The target is a DUF4019 domain-containing protein from Novosphingobium, or one domain of it: MEYLGSGPIDWLCSAEAFLALVDRDDWAASWQATHKSFQLLNTVDWWAKASEGVRGRVGKPITRRLEKVDFTPAPPNGYWTVTFKARYAKAGDVTETLQMASEDGGWKVTAITVE
The starting design is a nanobody, with residues numbered straight along the chain, as in the target: EVQLVESGGGLVQPGGSLRLSCAASGRSISDYSMAWFRQAPGQEREFVAGIRRSDGSTLYADSVRGRFTNSRDNSKNTLYLQMNSLRAEDTAVYYCAASSRKDYGSSFTEYTMDYWGQGTLVTVSS

This is the structural model for those sequences.
Amino acid sequence: MEYLGSGPIDWLCSAEAFLALVDRDDWAASWQATHKSFQLLNTVDWWAKASEGVRGRVGKPITRRLEKVDFTPAPPNGYWTVTFKARYAKAGDVTETLQMASEDGGWKVTAITVE
Amino acid sequence: EVQLVESGGGLVQPGGSLRLSCAASGRSISDYSMAWFRQAPGQEREFVAGIRRSDGSTLYADSVRGRFTNSRDNSKNTLYLQMNSLRAEDTAVYYCAASSRKDYGSSFTEYTMDYWGQGTLVTVSS
């Protein structure tokens, strides 16, 4: 379940740090903060183009609050799903969801949805 | 919800080809990100190929890139996997999977998939 006794917010801090990079349009840095499995399927150039499209459609972030977290027990160390309620300038109220997996003693993003 | 049924598995010699089909019913496959996974005996299920819902782009695991082609036909509500230049290590049960998630970036982990077919066995052997 939990990563070797680390506090329950380590994956939350990682999720929020990732979103801060995306919120300032730092596609290279946000890509580097993703899990290796994400990087193998999504090149940094693809990620930049996809993110520009989504962020152009939804607009600038206004507010974001944690709504819920869910843990999925699965090899090797489980997955955290972190769900935010967010308000964006163009899209209004949306649900923002990150899936997180362990890597090198930390937690990295494996999936992101805004809807 | 969507139901998925794979077909087309069988025995084939190394270097041969097979085409797998995944027939969907209940819902349109255009509503989902679609993927093929495979599981060899004693192994974890692994991603093989996918099609992103968001832009229709295709993705491949490194082990199959250049040999397998993933495609879909929305009018027949069917996902296909054309497998060429088959090798012994491609022997596995192949599963079709669908995700209702609107991920714009994903690792295509099995844990993001909501619906699964029963699997079809592919054996590559002399």
The changes in binding described here, like the structures, are a computational model's predictions, not observations.

The first step makes two mutations in the long CDR3 loop: serine in place of Lys102 and valine in place of Asp103. In the parent sequence, Lys102 lies against the target's Glu115, while Asp103 hydrogen-bonds to the target's Thr113 through both its backbone and its side chain. The pair is predicted to be strongly damaging, and the parent sequence stays as it was. The model can no longer place this part of the loop with confidence. Losing a positive charge beside an acidic residue may contribute, but the two mutations cannot be separated.

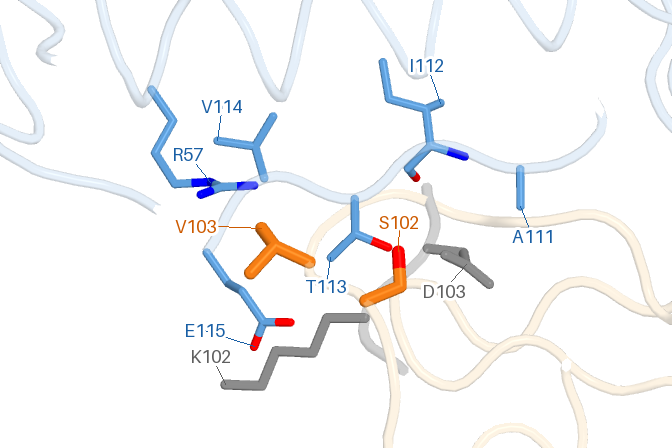
Serine in place of Lys102 and valine in place of Asp103, laid onto the parent's pose, with the old side chains gray, the new ones orange and target residues including Thr113 and Glu115 blue. These views use one predicted model apiece and draw its polar contacts as dashes; the discussion ignores those that don't recur across predictions.

The next step puts threonine in place of Ser107, further along CDR3. Ser107 is richly connected: its side chain hydrogen-bonds to the target's Ser37 and to the backbones of Phe38 and Thr110, its backbone pairs with that of Thr110, and it also packs against Ser37 and Thr110. The mutation is predicted to be highly deleterious and is not kept. No reliable pose remains. Threonine keeps the hydroxyl but adds a methyl group, so the likely problem is size at a closely fitted position.

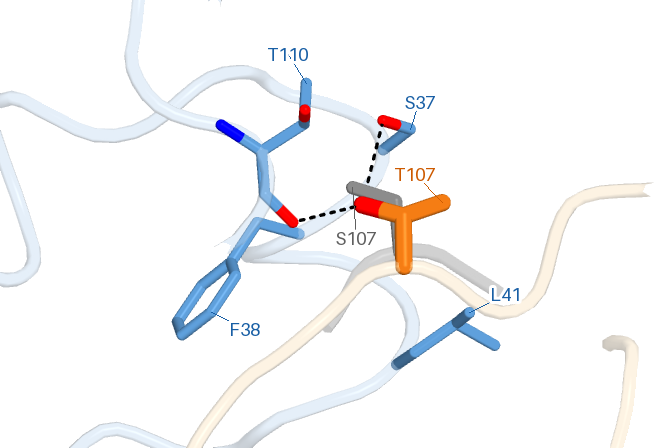
Threonine in place of Ser107, with the target's Ser37, Phe38, Leu41 and Thr110.

Here phenylalanine takes the place of Tyr104, in the middle of CDR3. The tyrosine packs against the target's Trp47, Ser51, Val54 and Ile112, and its backbone pairs with that of Ile112. With phenylalanine, the modelled interface deteriorates severely, so Tyr104 stays. The only chemical difference is a lost hydroxyl, which suggests that some polarity is useful on this ring. The parent's contacts show no hydrogen bond from that hydroxyl, however, so they do not explain the size of the effect.

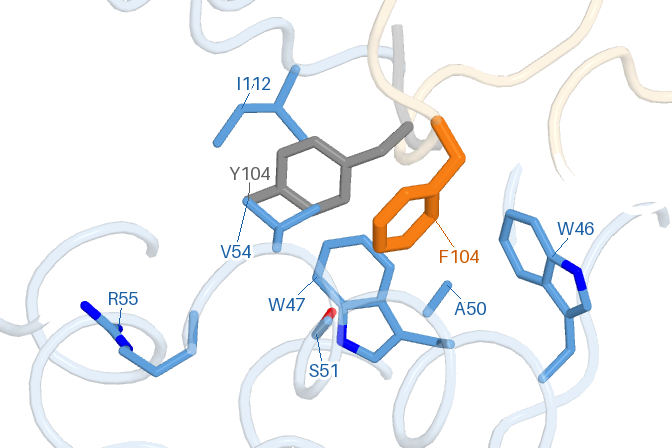
Phenylalanine in place of Tyr104, with target residues including Trp47, Ser51, Val54 and Ile112.

Two CDR3 mutations come together in this step: leucine in place of Arg101 and tyrosine in place of Phe108. Arg101 only grazes the target's Gln99, Ala111 and Thr113, whereas Phe108 packs against the target's Leu41. Together they are predicted to bind far more weakly, and the parent sequence is unchanged. The loop loses its well-defined placement. One mutation removes a positive charge and the other sets a hydroxyl near a greasy leucine; either could be at fault.

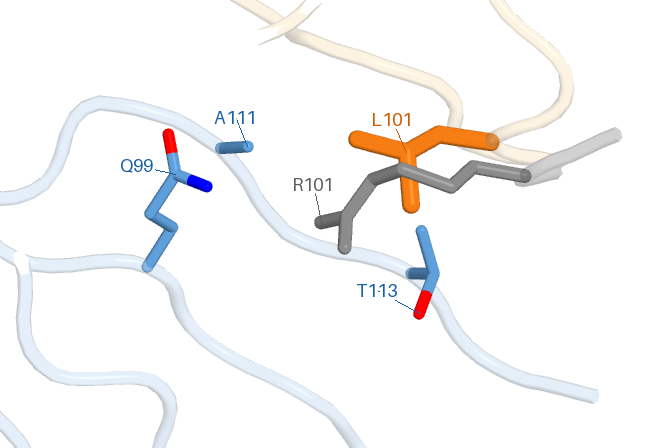
Leucine in place of Arg101, with the target's Gln99, Ala111 and Thr113.

The next pair spans two loops: asparagine in place of Arg52, in CDR2, and methionine in place of Phe108, in CDR3. The side chain of Arg52 hydrogen-bonds to the backbone of the target's Leu41 and to Asn42, and it also packs against Trp46. Phe108 again covers Leu41. The combination is predicted to be severely damaging, and neither mutation is carried forward. The model finds no dependable arrangement. Asparagine is shorter and uncharged, so it probably cannot replace all that arginine does, but the share due to methionine is unknown.

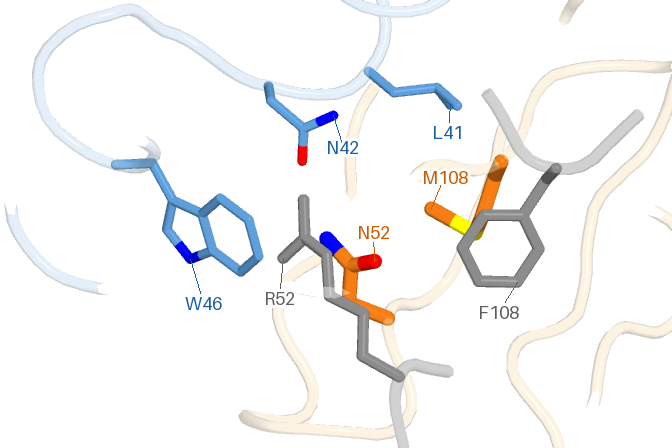
Asparagine in place of Arg52 and methionine in place of Phe108, with the target's Leu41, Asn42 and Trp46.

Ser107 is revisited with glutamine in its place, alongside methionine in place of Tyr111, near the end of CDR3. The serine has the same dense set of contacts with Ser37, Phe38 and Thr110, while Tyr111 packs against the target's Ala74 and Tyr79. The double mutant is predicted to be highly deleterious, and the parent sequence stands. Confidence in the binding pose is lost. Glutamine is much larger than serine, and methionine lacks an aromatic ring to set against Tyr79; the result does not say which matters more.

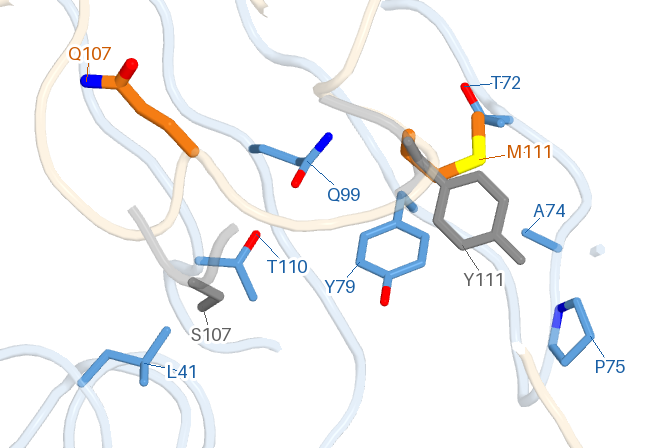
Glutamine in place of Ser107 and methionine in place of Tyr111, laid onto the parent's pose, with target residues including Ala74, Tyr79 and Thr110.

This step returns to position 102 with a single mutation, arginine in place of Lys102, the residue that lies against the target's Glu115. The change is predicted to be beneficial, and Arg102 enters the parent sequence. The contacts do not account for the gain: the new side chain is seen only brushing the target's Thr113, and the packing on Glu115 is not listed. What can be said is that arginine preserves the positive charge near an acidic residue.

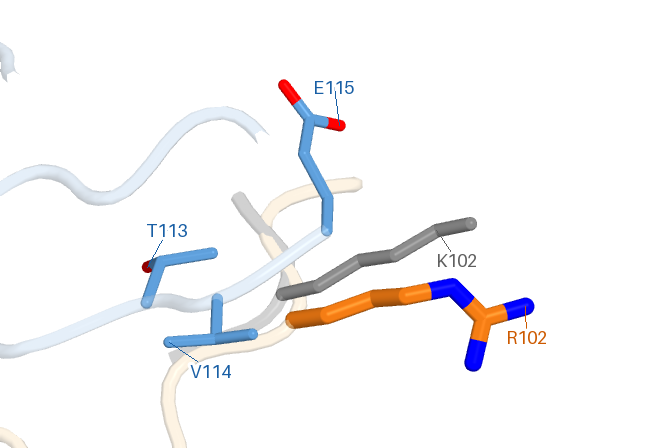
Arginine in place of Lys102, with the target's Thr113, Val114 and Glu115.

Phenylalanine now replaces Gly105 and asparagine replaces Thr112, both in CDR3. Gly105 touches the target through its backbone, which pairs with that of Ile112; Thr112 merely skims Gln99 and Ala111. The modelled interface deteriorates greatly, and both original residues are retained. No trustworthy pose emerges. A glycine has no side chain, so a large ring in its place may well be hard to accommodate, although the asparagine came with it and its effect is not isolated.

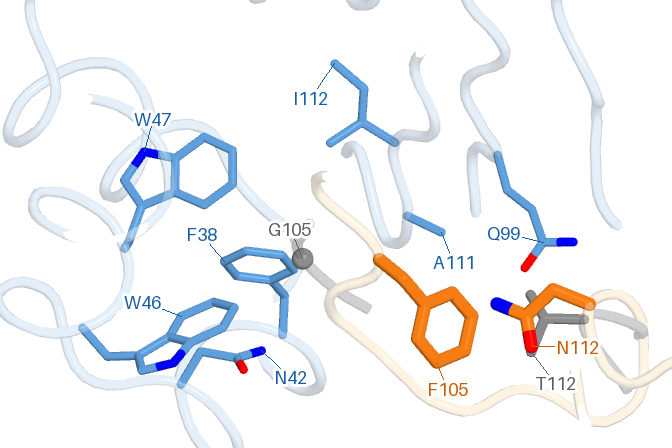
Phenylalanine in place of Gly105 and asparagine in place of Thr112, with target residues including Trp46, Trp47, Gln99 and Ile112.

Valine in place of Arg102 is the next mutation, made alone. In the parent sequence this arginine makes only light contact with the target's Thr113. Even so, the substitution is predicted to be strongly damaging, and Arg102 remains. The model loses its confident placement of the loop. Valine is neutral and much shorter, so the result supports the idea that a positive charge is valuable here, with Glu115 nearby, even when few direct contacts are seen.

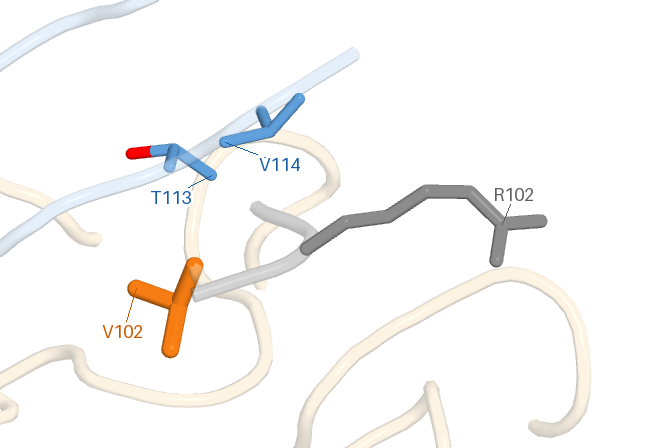
Valine in place of Arg102, with the target's Thr113 and Val114.

Position 102 changes again, to tyrosine in place of Arg102, together with aspartate in place of Gly105. The arginine grazes Thr113, and the glycine contributes its backbone pairing with Ile112. This pair is predicted to bind much more weakly and is set aside, again without a settled pose. Tyrosine gives up the positive charge, and aspartate brings a side chain and a negative charge to a position that had neither. Both changes look unfavorable, but their effects are not separated.

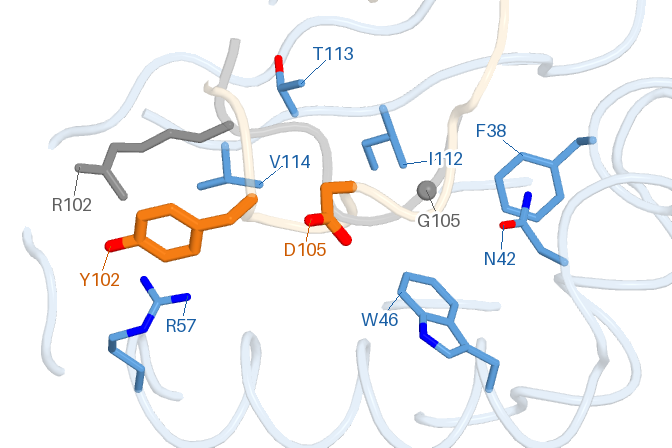
Tyrosine in place of Arg102 and aspartate in place of Gly105, with target residues including Asn42, Ile112, Thr113 and Val114.

Two neighbors change in this step: asparagine in place of Asp103 and tryptophan in place of Tyr104. Asp103 hydrogen-bonds to the target's Thr113. Tyr104 packs against Trp47, Ser51, Val54, Ile112 and Val114, hydrogen-bonds to the target's Arg55 and keeps its backbone pairing with Ile112. The double mutant is predicted to be advantageous and becomes the parent sequence. Trp104 gives up the bond to Arg55 but now also packs against Val22 and Trp27 and hydrogen-bonds to Ser51, while Asn103 packs on Thr113. Nearby, Arg102 gains a backbone pairing with Val114. The larger aromatic surface is a plausible source of the gain, though asparagine's share is unknown.

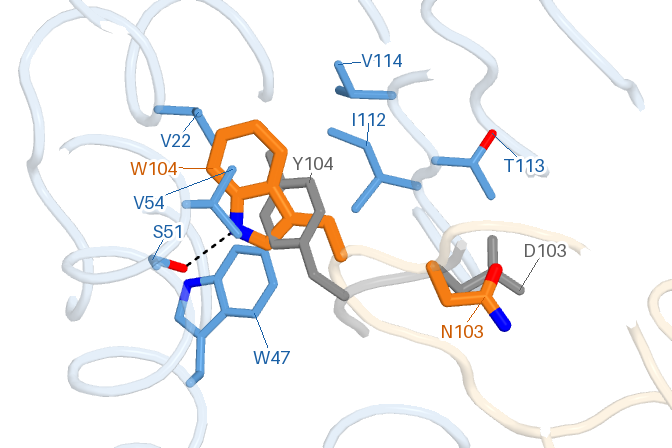
Asparagine in place of Asp103 and tryptophan in place of Tyr104, with target residues including Val22, Trp47, Ser51 and Thr113.

Isoleucine in place of Arg52 is combined here with alanine in place of Gly105. Arg52 provides the hydrogen bonds to Asn42 and to the backbone of Leu41, plus packing on Trp46; Gly105 provides its backbone pairing with Ile112. The outcome is predicted to be severely deleterious, and the parent sequence is kept. The pose is no longer well determined. Isoleucine cannot make arginine's side-chain hydrogen bonds, which is a likely part of the loss, while the effect of the small alanine remains open.

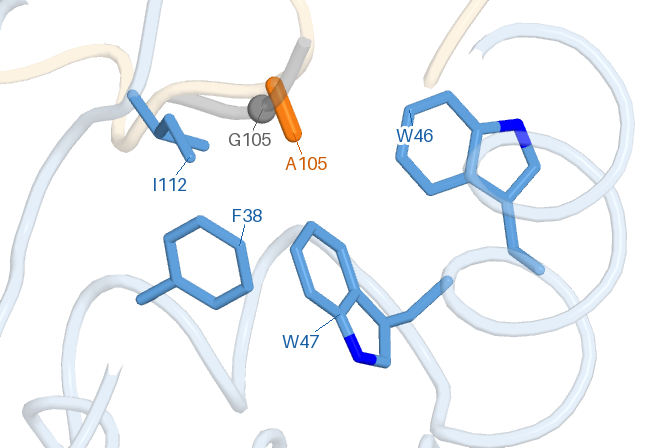
Alanine in place of Gly105, with the target's Phe38, Trp46, Trp47 and Ile112.

Gly105 is now tested alone, with tyrosine in its place. The glycine's listed contact is still the backbone pairing with the target's Ile112. The mutation is predicted to be highly damaging, and Gly105 stays. The model cannot settle on a reliable interface. As nothing else changes, the loss belongs to this substitution, and the bulk of the tyrosine side chain is the simplest explanation.

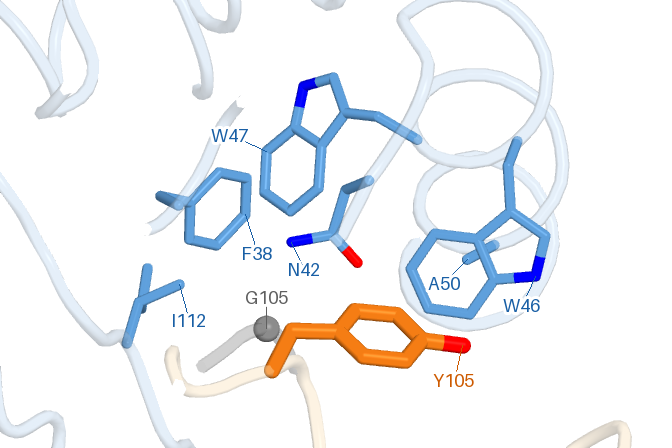
Tyrosine in place of Gly105, with target residues including Phe38, Trp46, Trp47 and Ile112.

Leucine in place of Asn103 is paired with aspartate in place of Thr112. Asn103 packs on the target's Thr113, and Thr112 skims Gln99 and Ala111. The modelled interface improves, and both mutations are carried forward. Yet the contacts barely change: Leu103 still packs on Thr113 and Asp112 still only skims the same two residues. Ser107 trades its packing on Phe38 for a side-chain hydrogen bond to that residue's backbone, and Arg102 comes near the target's like-charged Arg57. None of this clearly explains the gain or divides it between the two mutations.

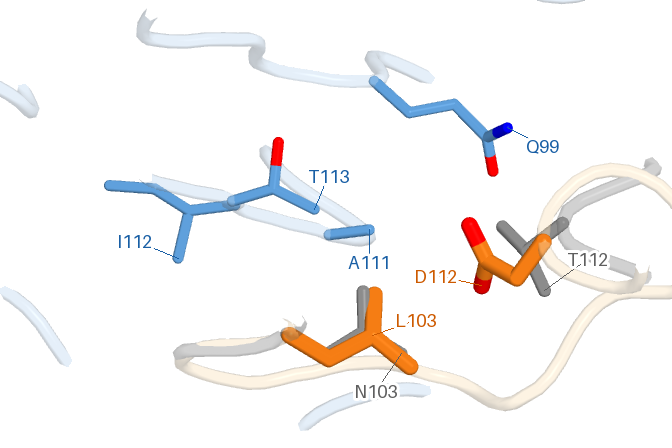
Leucine in place of Asn103 and aspartate in place of Thr112, with the target's Gln99, Ala111, Ile112 and Thr113.

A single mutation follows at the same position, phenylalanine in place of Leu103, which packs on the target's Thr113. It is predicted to bind more tightly, and Phe103 joins the parent sequence. The ring packs on Ala111 as well as Thr113, and Arg102 is no longer listed close to Arg57. The broader nonpolar surface of phenylalanine probably accounts for at least some of the improvement.

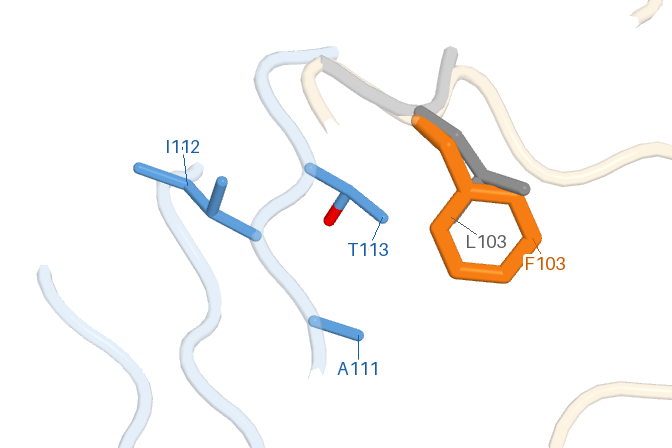
Phenylalanine in place of Leu103, with the target's Ala111, Ile112 and Thr113.

This step restores tyrosine in place of Trp104 and puts phenylalanine in place of Gly105. Trp104 has its wide set of contacts, from Val22 and Trp27 to Val114, and Gly105 its backbone pairing with Ile112. The pair is predicted to be strongly damaging and is rejected. Phe105 does gain packing on Phe38, Trp46, Trp47, Ala50, Ser51 and Ile112, but Tyr104 is left touching only Val54 and Val114. Arg102 loses its contacts with Val114 and Glu115, and Arg52 its bond to the backbone of Leu41. The new ring apparently cannot make up for what is displaced around it.

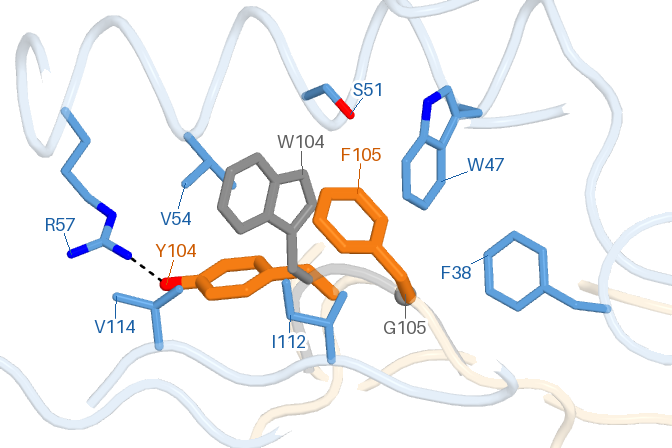
Tyrosine in place of Trp104 and phenylalanine in place of Gly105, with target residues including Phe38, Trp47, Val54 and Val114.

Aspartate in place of Ser107 is the next mutation. The serine still holds its hydrogen bonds to Ser37 and to the backbones of Phe38 and Thr110. The change is predicted to be deleterious, though less drastically than many others, and Ser107 is retained. Asp107 keeps the bond to Ser37 and the backbone pairing with Thr110, and it packs on Phe38, but its side chain no longer bonds to the backbones of Phe38 and Thr110. Thr109 also loses its packing on the target's Tyr79. A larger, charged side chain seems a poorer fit than the small, neutral serine.

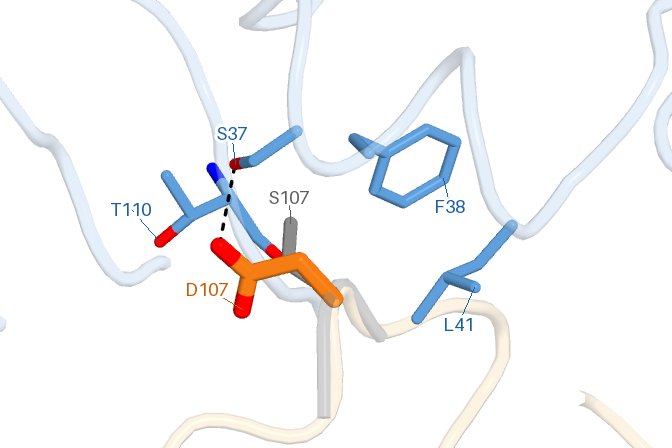
Aspartate in place of Ser107, with the target's Ser37, Phe38, Leu41 and Thr110.

Tryptophan in place of Ser57 moves attention to CDR2, where the binder's serine only brushes the target's Trp46. The mutation is predicted to bind far more weakly, and the parent sequence is unchanged. Trp57 finds no lasting contact with the target, and Arg52 loses its hydrogen bond to the backbone of Leu41. The bulky ring may disturb its surroundings without offering anything in return, but these small contact changes do not fully explain so large a loss.

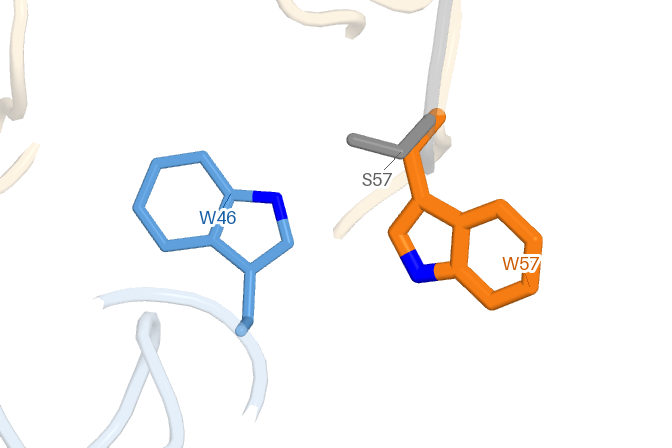
Tryptophan in place of Ser57, with the target's Trp46.

The best design overall is therefore the parent sequence reached with Phe103. It differs from the starting design by Arg102, Phe103, Trp104 and Asp112, and it is predicted to bind far more tightly, with a confidently modelled interface: EVQLVESGGGLVQPGGSLRLSCAASGRSISDYSMAWFRQAPGQEREFVAGIRRSDGSTLYADSVRGRFTNSRDNSKNTLYLQMNSLRAEDTAVYYCAASSRRFWGSSFTEYDMDYWGQGTLVTVSS

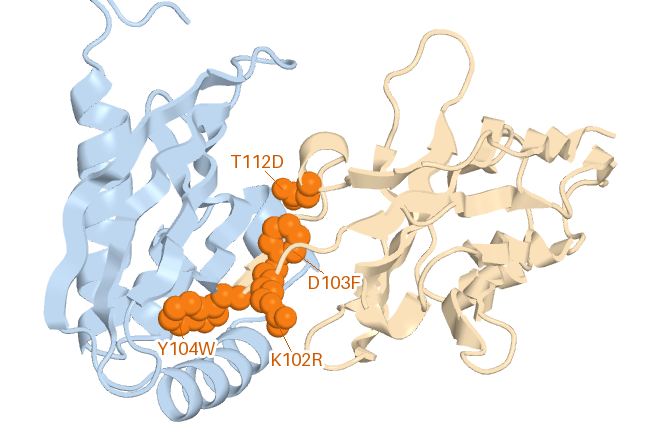
The whole final complex, with the target pale blue, the binder pale orange and the side chains that differ from the starting design shown as orange spheres.

What this target wants, as far as the predictions show, is a CDR3 that combines broad aromatic packing with a few small, exact contacts. Position 104 carries the largest nonpolar contact, against Val22, Trp27, Trp47, Val54, Ile112 and Val114. The predictions favor a large aromatic residue with some polarity there: phenylalanine alone fails, and tryptophan is in the best design, though it arrived with another mutation. Position 103 favors a nonpolar surface over Ala111 and Thr113, with phenylalanine better than leucine. Position 102 favors a positive charge near Glu115, arginine over lysine; valine alone is damaging.

Two positions call for restraint. Position 105 favors glycine: tyrosine alone is highly damaging, and every other replacement failed in company with a second mutation. Position 107 favors serine, small and able to hydrogen-bond to Ser37, Phe38 and Thr110; threonine and aspartate each do worse alone.

In CDR2, Arg52 appears worth keeping for its bonds to Leu41 and Asn42, though both replacements were tested alongside other changes, and tryptophan at 57 is best avoided. Tyr111, packed on Ala74 and Tyr79, also looks worth keeping, on the evidence of one paired test. The evidence is thinner still for Phe108, whose packing on Leu41 is absent from the final contacts, and for Asp112, whose benefit was never isolated.